The surface this nanobody covers on its target, a DUF721 domain-containing protein from Candidatus Falkowbacteria, is mostly helical and includes a short loop. All structures and effects described here are model predictions, with no experimental testing behind them.

Target sequence: MFTPIKNILISNVKSSGFSRQVDAAQAIEFFDKVIVEIFGSNVREKAKALYFKNQSLTIACLSSVFIQEMYLRRSKIIREINKKLGGEVVKSLKFRI

Starting nanobody: DVQLVESGGGLVQPGGSLRLSCAASESISSLNRLAWYRQGPGEQRELVAVILQSGSTLYADSVKGRFTISRDNAKNMVYLLMSNLRPEDTAVYYCNRNSNSPWGQGTQVTVSS

Predicted starting complex, target first:
């Protein structure tokens, strides 16, 4: 059985500070898309990604009740963001008011 | 499955300009990002420019202010306008969605004095 072409291609890209900047910008943008897909469009007024640093996405939420809603689904949110990124980029979510 | 084909490379003098093109086999309007990478002789591919679905663009410091990425969703085209080219810009340039997608053949850009 042949090795999948995708596995062969992944190792050929240089790691860089620019790549990390792009990952951060994409994680923030994809978070907005992902929470709409999970919670519906009114969620845009209840949560906002603030920044991505050290593989952790920090999210501001309107209330502690909504933090609990998001926290219960944190693994799904992470998985969907990483699917759009094409790799294991986001490792955790941090929530705050 | 989107196929991406690069073109527009060539030989150019330092300070010159080129526009690279990337033709997609299908609609690109829903793709989360499109990017240009380059690979110099004996080097790994490096990311140089990204355009996101939102239209936001990002550039590596080495090309910022000299390169412009753009997309034309109606024509399914991605472009890289390169100006004020330098010998260190010599590379094979690749258009791709991300590093996990199959690579095309690329297009050679050679900047020589």
């Amino acid at each position: 059985m042949f090795t999948p072409i995708k596995n062969i291609l992944i190792s050929n890209v240089k790691s860089s500070g620019f790549s990390r900047q792009v990952d951060a910008a994409q994680a923030i943008e994809f978070f907005d898309k992902v929470i709409v897909e999970i919670f519906g469009s009114n969620v845009r007024e209840k949560a906002k990604a603030l920044y991505f640093k050290n593989q952790s996405l920090t999210i501001a939420c309107l209330s502690s009740v909504f933090i609990q809603e998001m926290y219960l689904r944190r693994s799904k949110i992470i998985r969907e963001i990483n699917k759009k990124l094409g790799g294991e980029v986001v490792k955790s979510l941090k929530f705050r008011i | 499955d989107v196929q991406l084909v690069e073109s527009g490379g060539g030989l150019v003098q330092p300070g010159g300009s080129l526009r690279l093109s990337c033709a997609a086999s299908e609609s690109i309007s829903s793709l989360n990002r499109l990017a240009w990478y380059r690979q110099g002789p004996g080097e790994q591919r490096e990311l140089v420019a990204v355009i996101l679905q939102s239209g936001s663009t990002l550039y590596a410091d080495s090309v910022k202010g000299r390169f412009t990425i753009s997309r034309d969703n109606a024509k399914n085209m991605v472009y890289l306008l390169m100006s004020n080219l330098r010998p260190e810009d010599t590379a094979v340039y690749y258009c791709n969605r991300n590093s996990n997608s199959p690579w095309g053949q690329g297009t050679q850009v050679t900047v020589s004095s």

Residues are numbered sequentially along each chain, not by an antibody scheme. The binder's framework lies against the target's N12, V13, K14, F18 and V22, while CDR1 and CDR2 extend along the helix to Q26, E29, F30 and K33. Each design changes the binder and is compared with the current lead, initially the starting nanobody.

## Design 1: positions 56 and 59

S56R and Y59I both fall in CDR2, where S56 has no consistent target contact and Y59 only grazes the target's F18. The pair is predicted to improve binding and becomes the current lead.

R56 brushes the target's A25 and E29, while I59 remains at the edge of F18. A positive charge near acidic E29 may help, although no salt bridge appears and neither change is tested alone.

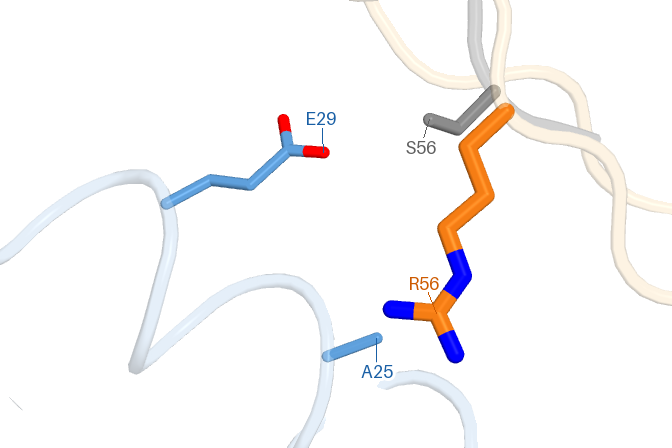
S56R beside the target's A25 and E29, with the old side chain gray, the new one orange and target residues blue. Only one of the repeated predictions is pictured each time, with dashes for its possible hydrogen bonds; the text goes by what most predictions agree on, which may be fewer bonds.

## Design 2: positions 33, 56 and 99

R33Y replaces a CDR1 arginine that rests on the target's Q26 and hydrogen-bonds to it. R56S restores the serine near E29, and S99V alters a CDR3 contact with V13. Predicted affinity decreases.

Y33 still touches Q26 but lacks the hydrogen bond, S56 only skims E29, and V99 stays on V13. Removing two positive charges near an acidic residue could be the cost, but the effects cannot be separated.

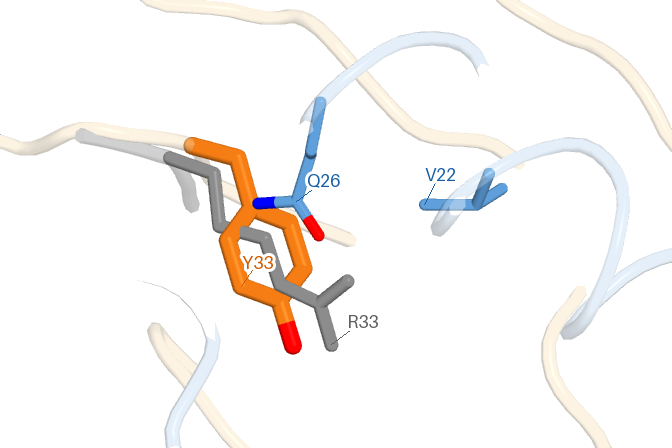
R33Y with the target's V22 and Q26.

## Design 3: position 99

S99R puts a long, charged side chain in place of the serine lying against the target's V13. Predicted affinity is essentially unchanged, and the lead stays.

R99 trades V13 for contact with I10 and a salt bridge to D23, and the binder's E46 pairs with the target's K14. Exposed salt bridges compete with water, which may explain why they bring no clear gain.

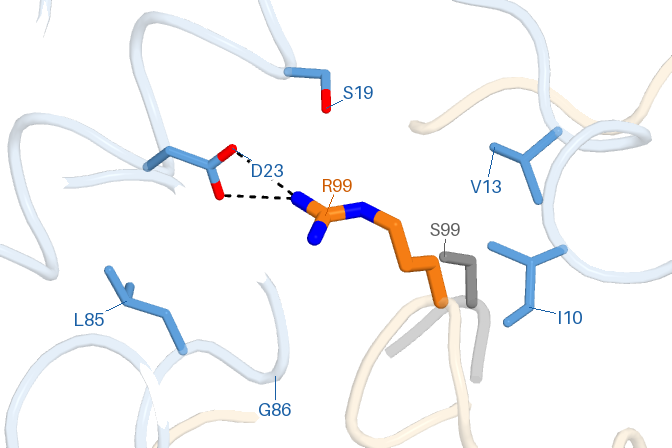
S99R among the target's I10, V13, S19, D23, L85 and G86.

## Design 4: position 54

S54N enlarges a CDR2 serine that hydrogen-bonds to the target's E29. This is predicted to impair binding.

N54 makes only glancing contact with E29, and the binder's L52 loses its contact there too. Asparagine can donate hydrogen bonds, but serine's short hydroxyl probably fits this geometry better.

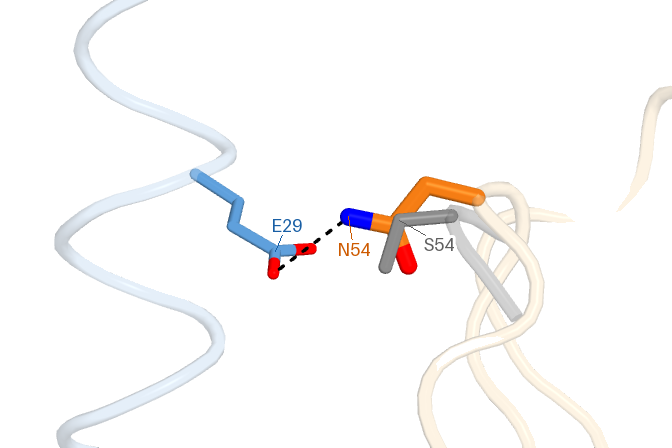
S54N next to the target's E29.

## Design 5: positions 50, 52 and 99

V50I and L52F enlarge two CDR2 residues, the first touching the target's V22 and the second Q26 and E29. S99R again replaces the serine on V13. The combination lowers predicted affinity.

I50 keeps V22, while F52 lies against A25 and Q26 and loses E29. R99 pairs with D23, and the binder's N100 rests on the target's G86. Since S99R alone is neutral, the added bulk in CDR2 is the likelier cause.

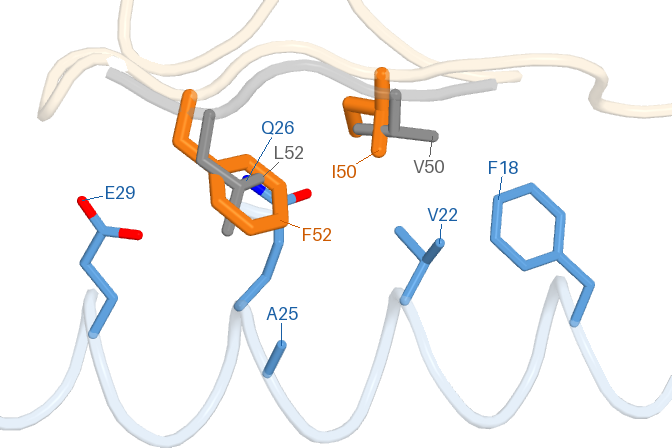
L52F and V50I against the target's F18, V22, A25, Q26 and E29.

## Design 6: position 56

R56D reverses the charge of a side chain in light contact with the target's A25 and E29. Predicted affinity decreases sharply.

The binder can no longer be placed reliably, so its contacts are unknown. Repulsion from E29 is a plausible cause, suggesting that charge matters even at the rim of an interface.

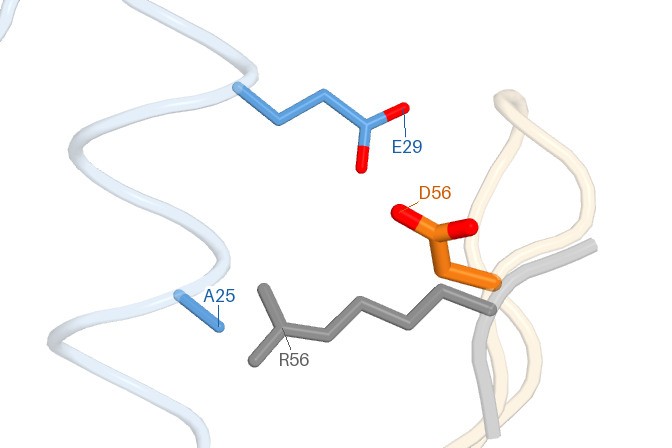
R56D near the target's A25 and E29.

## Design 7: position 52

L52K swaps the leucine resting on the target's Q26 and E29 for lysine. The change is predicted to impair binding severely.

No dependable binding orientation emerges. Although lysine could in principle pair with E29, this position probably needs a compact nonpolar group that fits against the helix.

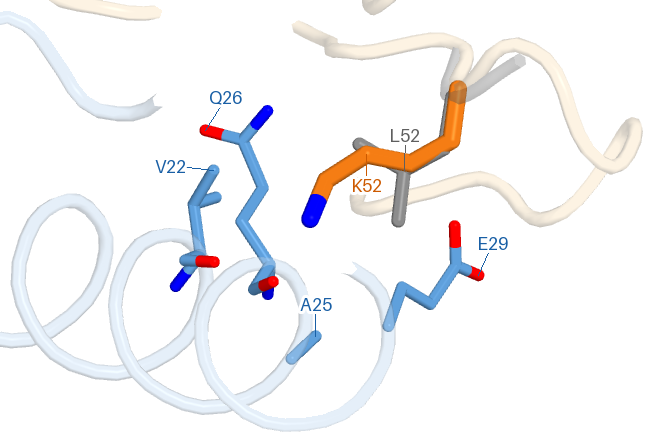
L52K laid onto the earlier design's pose, with the target's V22, A25, Q26 and E29.

## Design 8: position 33

R33K keeps the positive charge on the binder residue that contacts and hydrogen-bonds to the target's Q26. Predicted affinity increases, making this the current lead.

The new lysine touches Q26 without the hydrogen bond, so that bond appears dispensable. The binder's N32 now hydrogen-bonds to the target's K33, and L52 gains A25, while L47 loses V22 and N100 loses its hydrogen bond to the G86 backbone. The slimmer side chain may let CDR1 and CDR2 settle more comfortably on the helix.

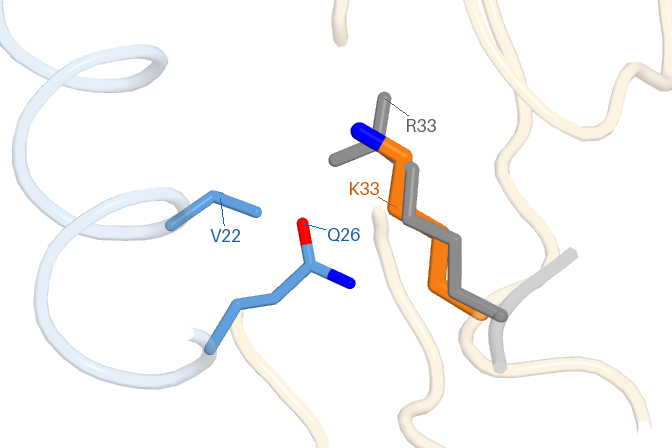
R33K with the target's V22 and Q26.

## Design 9: position 59

I59L exchanges one aliphatic side chain for another at the fringe of the target's F18. Binding is predicted to stay about the same, so I59 is retained.

L59 is just as peripheral, which probably explains the indifference. The binder's R45 loses a backbone hydrogen bond to the target's N12 at no evident cost.

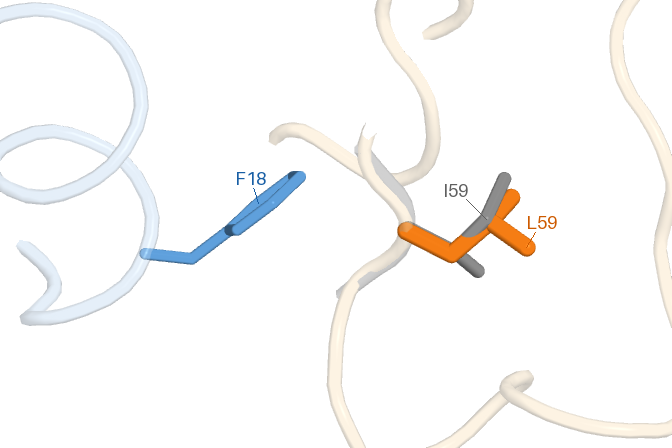
I59L beside the target's F18.

## Design 10: position 99

S99T adds a methyl group to the serine touching the target's V13. Predicted affinity holds steady, and the change is not kept.

T99 makes the same contact, so the methyl seems to be accommodated without filling any useful space.

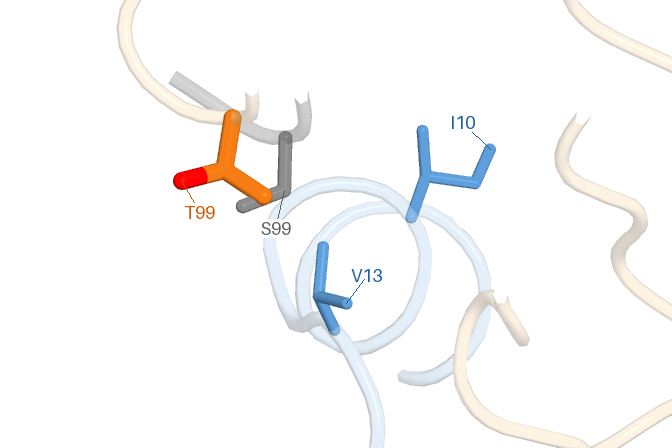
S99T near the target's I10 and V13.

## Design 11: positions 54, 99 and 101

S54D replaces the hydrogen-bond partner of the target's E29, S99T alters the V13 contact, and S101G changes a CDR3 residue with no stable contact. Together they cause a large drop in predicted affinity.

The modelled complex is too uncertain to read. S99T alone is neutral, and an aspartate facing E29 would replace a hydrogen bond with repulsion, making S54D the main suspect. Extra flexibility from glycine could also contribute.

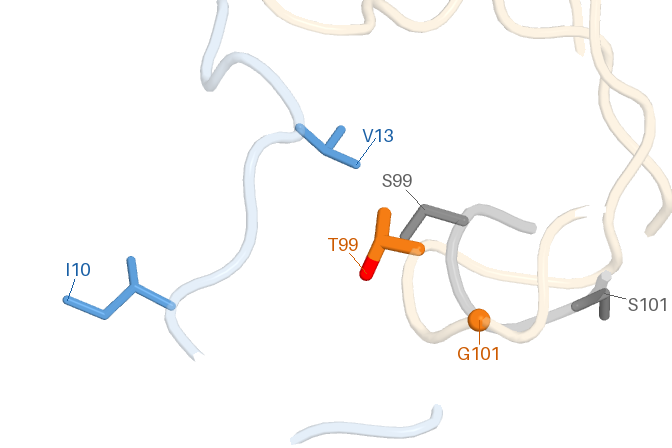
S99T and S101G with the target's I10 and V13.

## Design 12: positions 31, 32 and 53

L31M changes a CDR1 residue with no lasting target contact. N32D and Q53R replace two residues that hydrogen-bond to the target's K33, with N32 also resting on F30. The trio is predicted to improve binding, and all three carry forward in the current lead.

D32 keeps F30 and forms a salt bridge with the target's K33. M31 still makes no steady contact, and the binder's L47 regains V22. R53 puts a positive charge near that same target lysine, which would normally be unfavorable. The salt bridge may outweigh this, but no design isolates it.

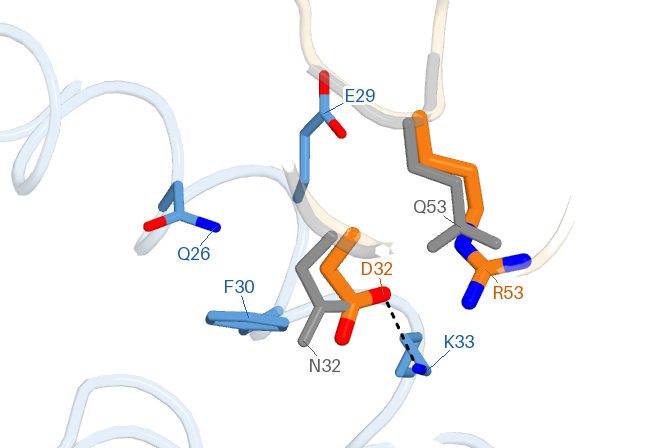
N32D and Q53R with the target's Q26, E29, F30 and K33.

## Design 13: positions 54, 58 and 99

S54G removes the hydroxyl facing the target's E29, L58I reshapes a CDR2 leucine covering F18, V22 and A25, and S99A trims the residue on V13. Predicted affinity falls steeply.

G54 hydrogen-bonds to E29 through its backbone, and A99 keeps V13. I58 retains F18 and V22 but misses A25, and the binder's L47 loses V22. The missing hydroxyl and looser hydrophobic packing may both contribute.

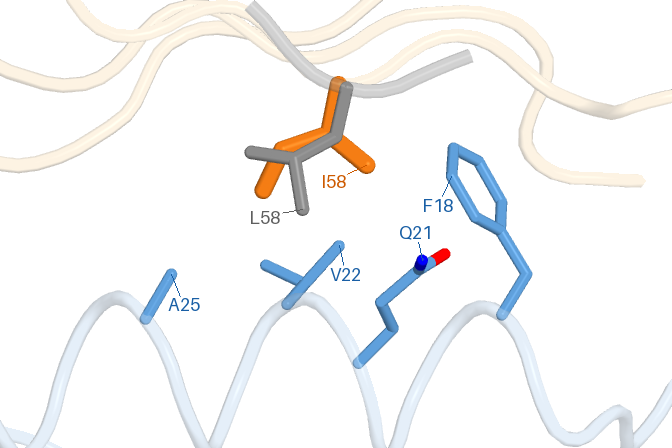
L58I against the target's F18, Q21, V22 and A25.

## Design 14: positions 54 and 59

S54F and I59F introduce aromatic rings in place of the serine bonded to the target's E29 and the isoleucine skirting F18. The pair is predicted to impair binding.

Each ring only skims its target neighbor. Phenylalanine's side chain cannot hydrogen-bond to E29, so the loss of serine is again a likely cause.

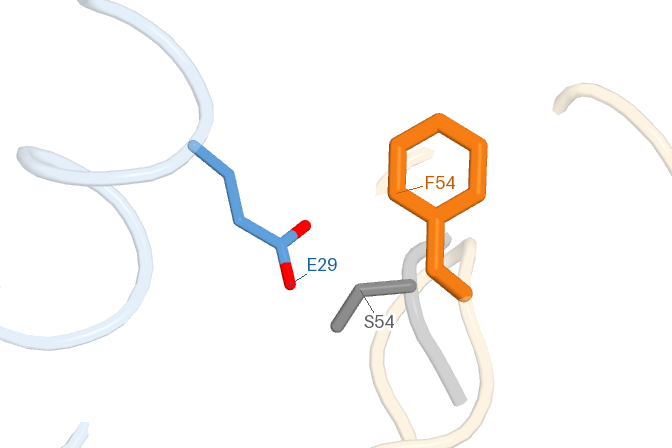
S54F next to the target's E29.

## Design 15: positions 32 and 52

D32Q neutralizes the aspartate that touches the target's F30 and pairs with its K33. L52Y enlarges the leucine spanning A25, Q26 and E29. Predicted affinity decreases greatly.

The binder has no well-defined placement. Losing the salt bridge and crowding the helix with a ring are both plausible reasons, and the latter fits the earlier design containing L52F.

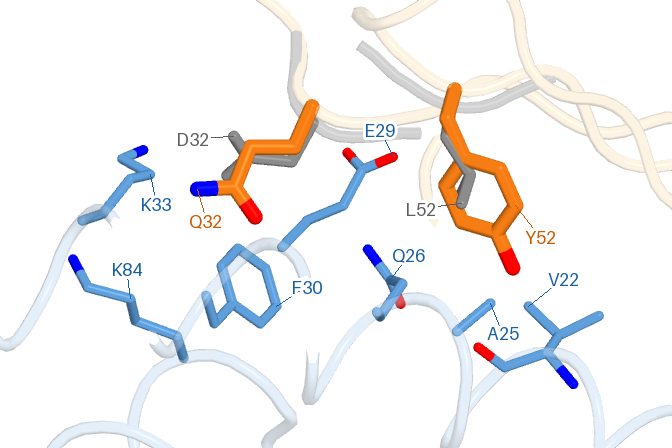
L52Y and D32Q laid onto the earlier design's pose, with the target's V22, A25, Q26, E29, F30, K33 and K84.

## Design 16: position 99

S99T revisits the serine on the target's V13, now with the changes from design 12 in place. The predicted effect on binding is negligible, and the lead stands.

T99 remains on V13, while the binder's Q44 gains contact with the target's N12 and L47 loses V22. Serine and threonine again appear interchangeable.

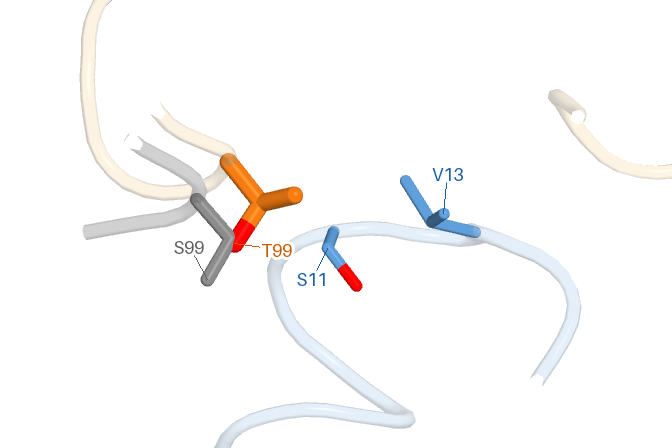
S99T near the target's S11 and V13.

## What the predictions favor

Design 12 is the best overall, carrying L31M, N32D, R33K, Q53R, S56R and Y59I. Its interface is modelled with confidence, and its predicted affinity is far above that of the starting nanobody.

Final sequence: DVQLVESGGGLVQPGGSLRLSCAASESISSMDKLAWYRQGPGEQRELVAVILRSGRTLIADSVKGRFTISRDNAKNMVYLLMSNLRPEDTAVYYCNRNSNSPWGQGTQVTVSS

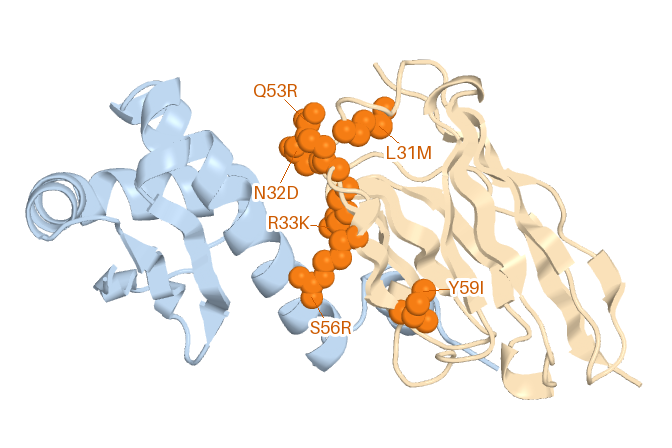
The whole final complex, with the target pale blue, the binder pale orange and side chains that differ from the start as orange spheres.

The binder's Y37, S99 and W103 gather around the target's V13, while residues 44 to 46 meet K14, including a backbone hydrogen bond from R45. Nonpolar L47, V50, L58 and A60 cover the patch formed by F18 and V22. Of these, only 50, 58 and 99 were varied, and none of those designs improves predicted binding.

Along the helix, the predictions favor leucine at binder position 52 and serine at 54 to hydrogen-bond with the target's E29. They prefer lysine to arginine at 33, against Q26. They also support a positive charge at 56, near E29, and aspartate at 32, facing the target's K33, though both arrived alongside other changes. Position 59 tolerates isoleucine or leucine, and 99 tolerates serine, threonine or arginine.

The predictions argue against acidic side chains near the target's E29, lysine or aromatic rings at binder position 52, and replacing the small hydroxyl at 54.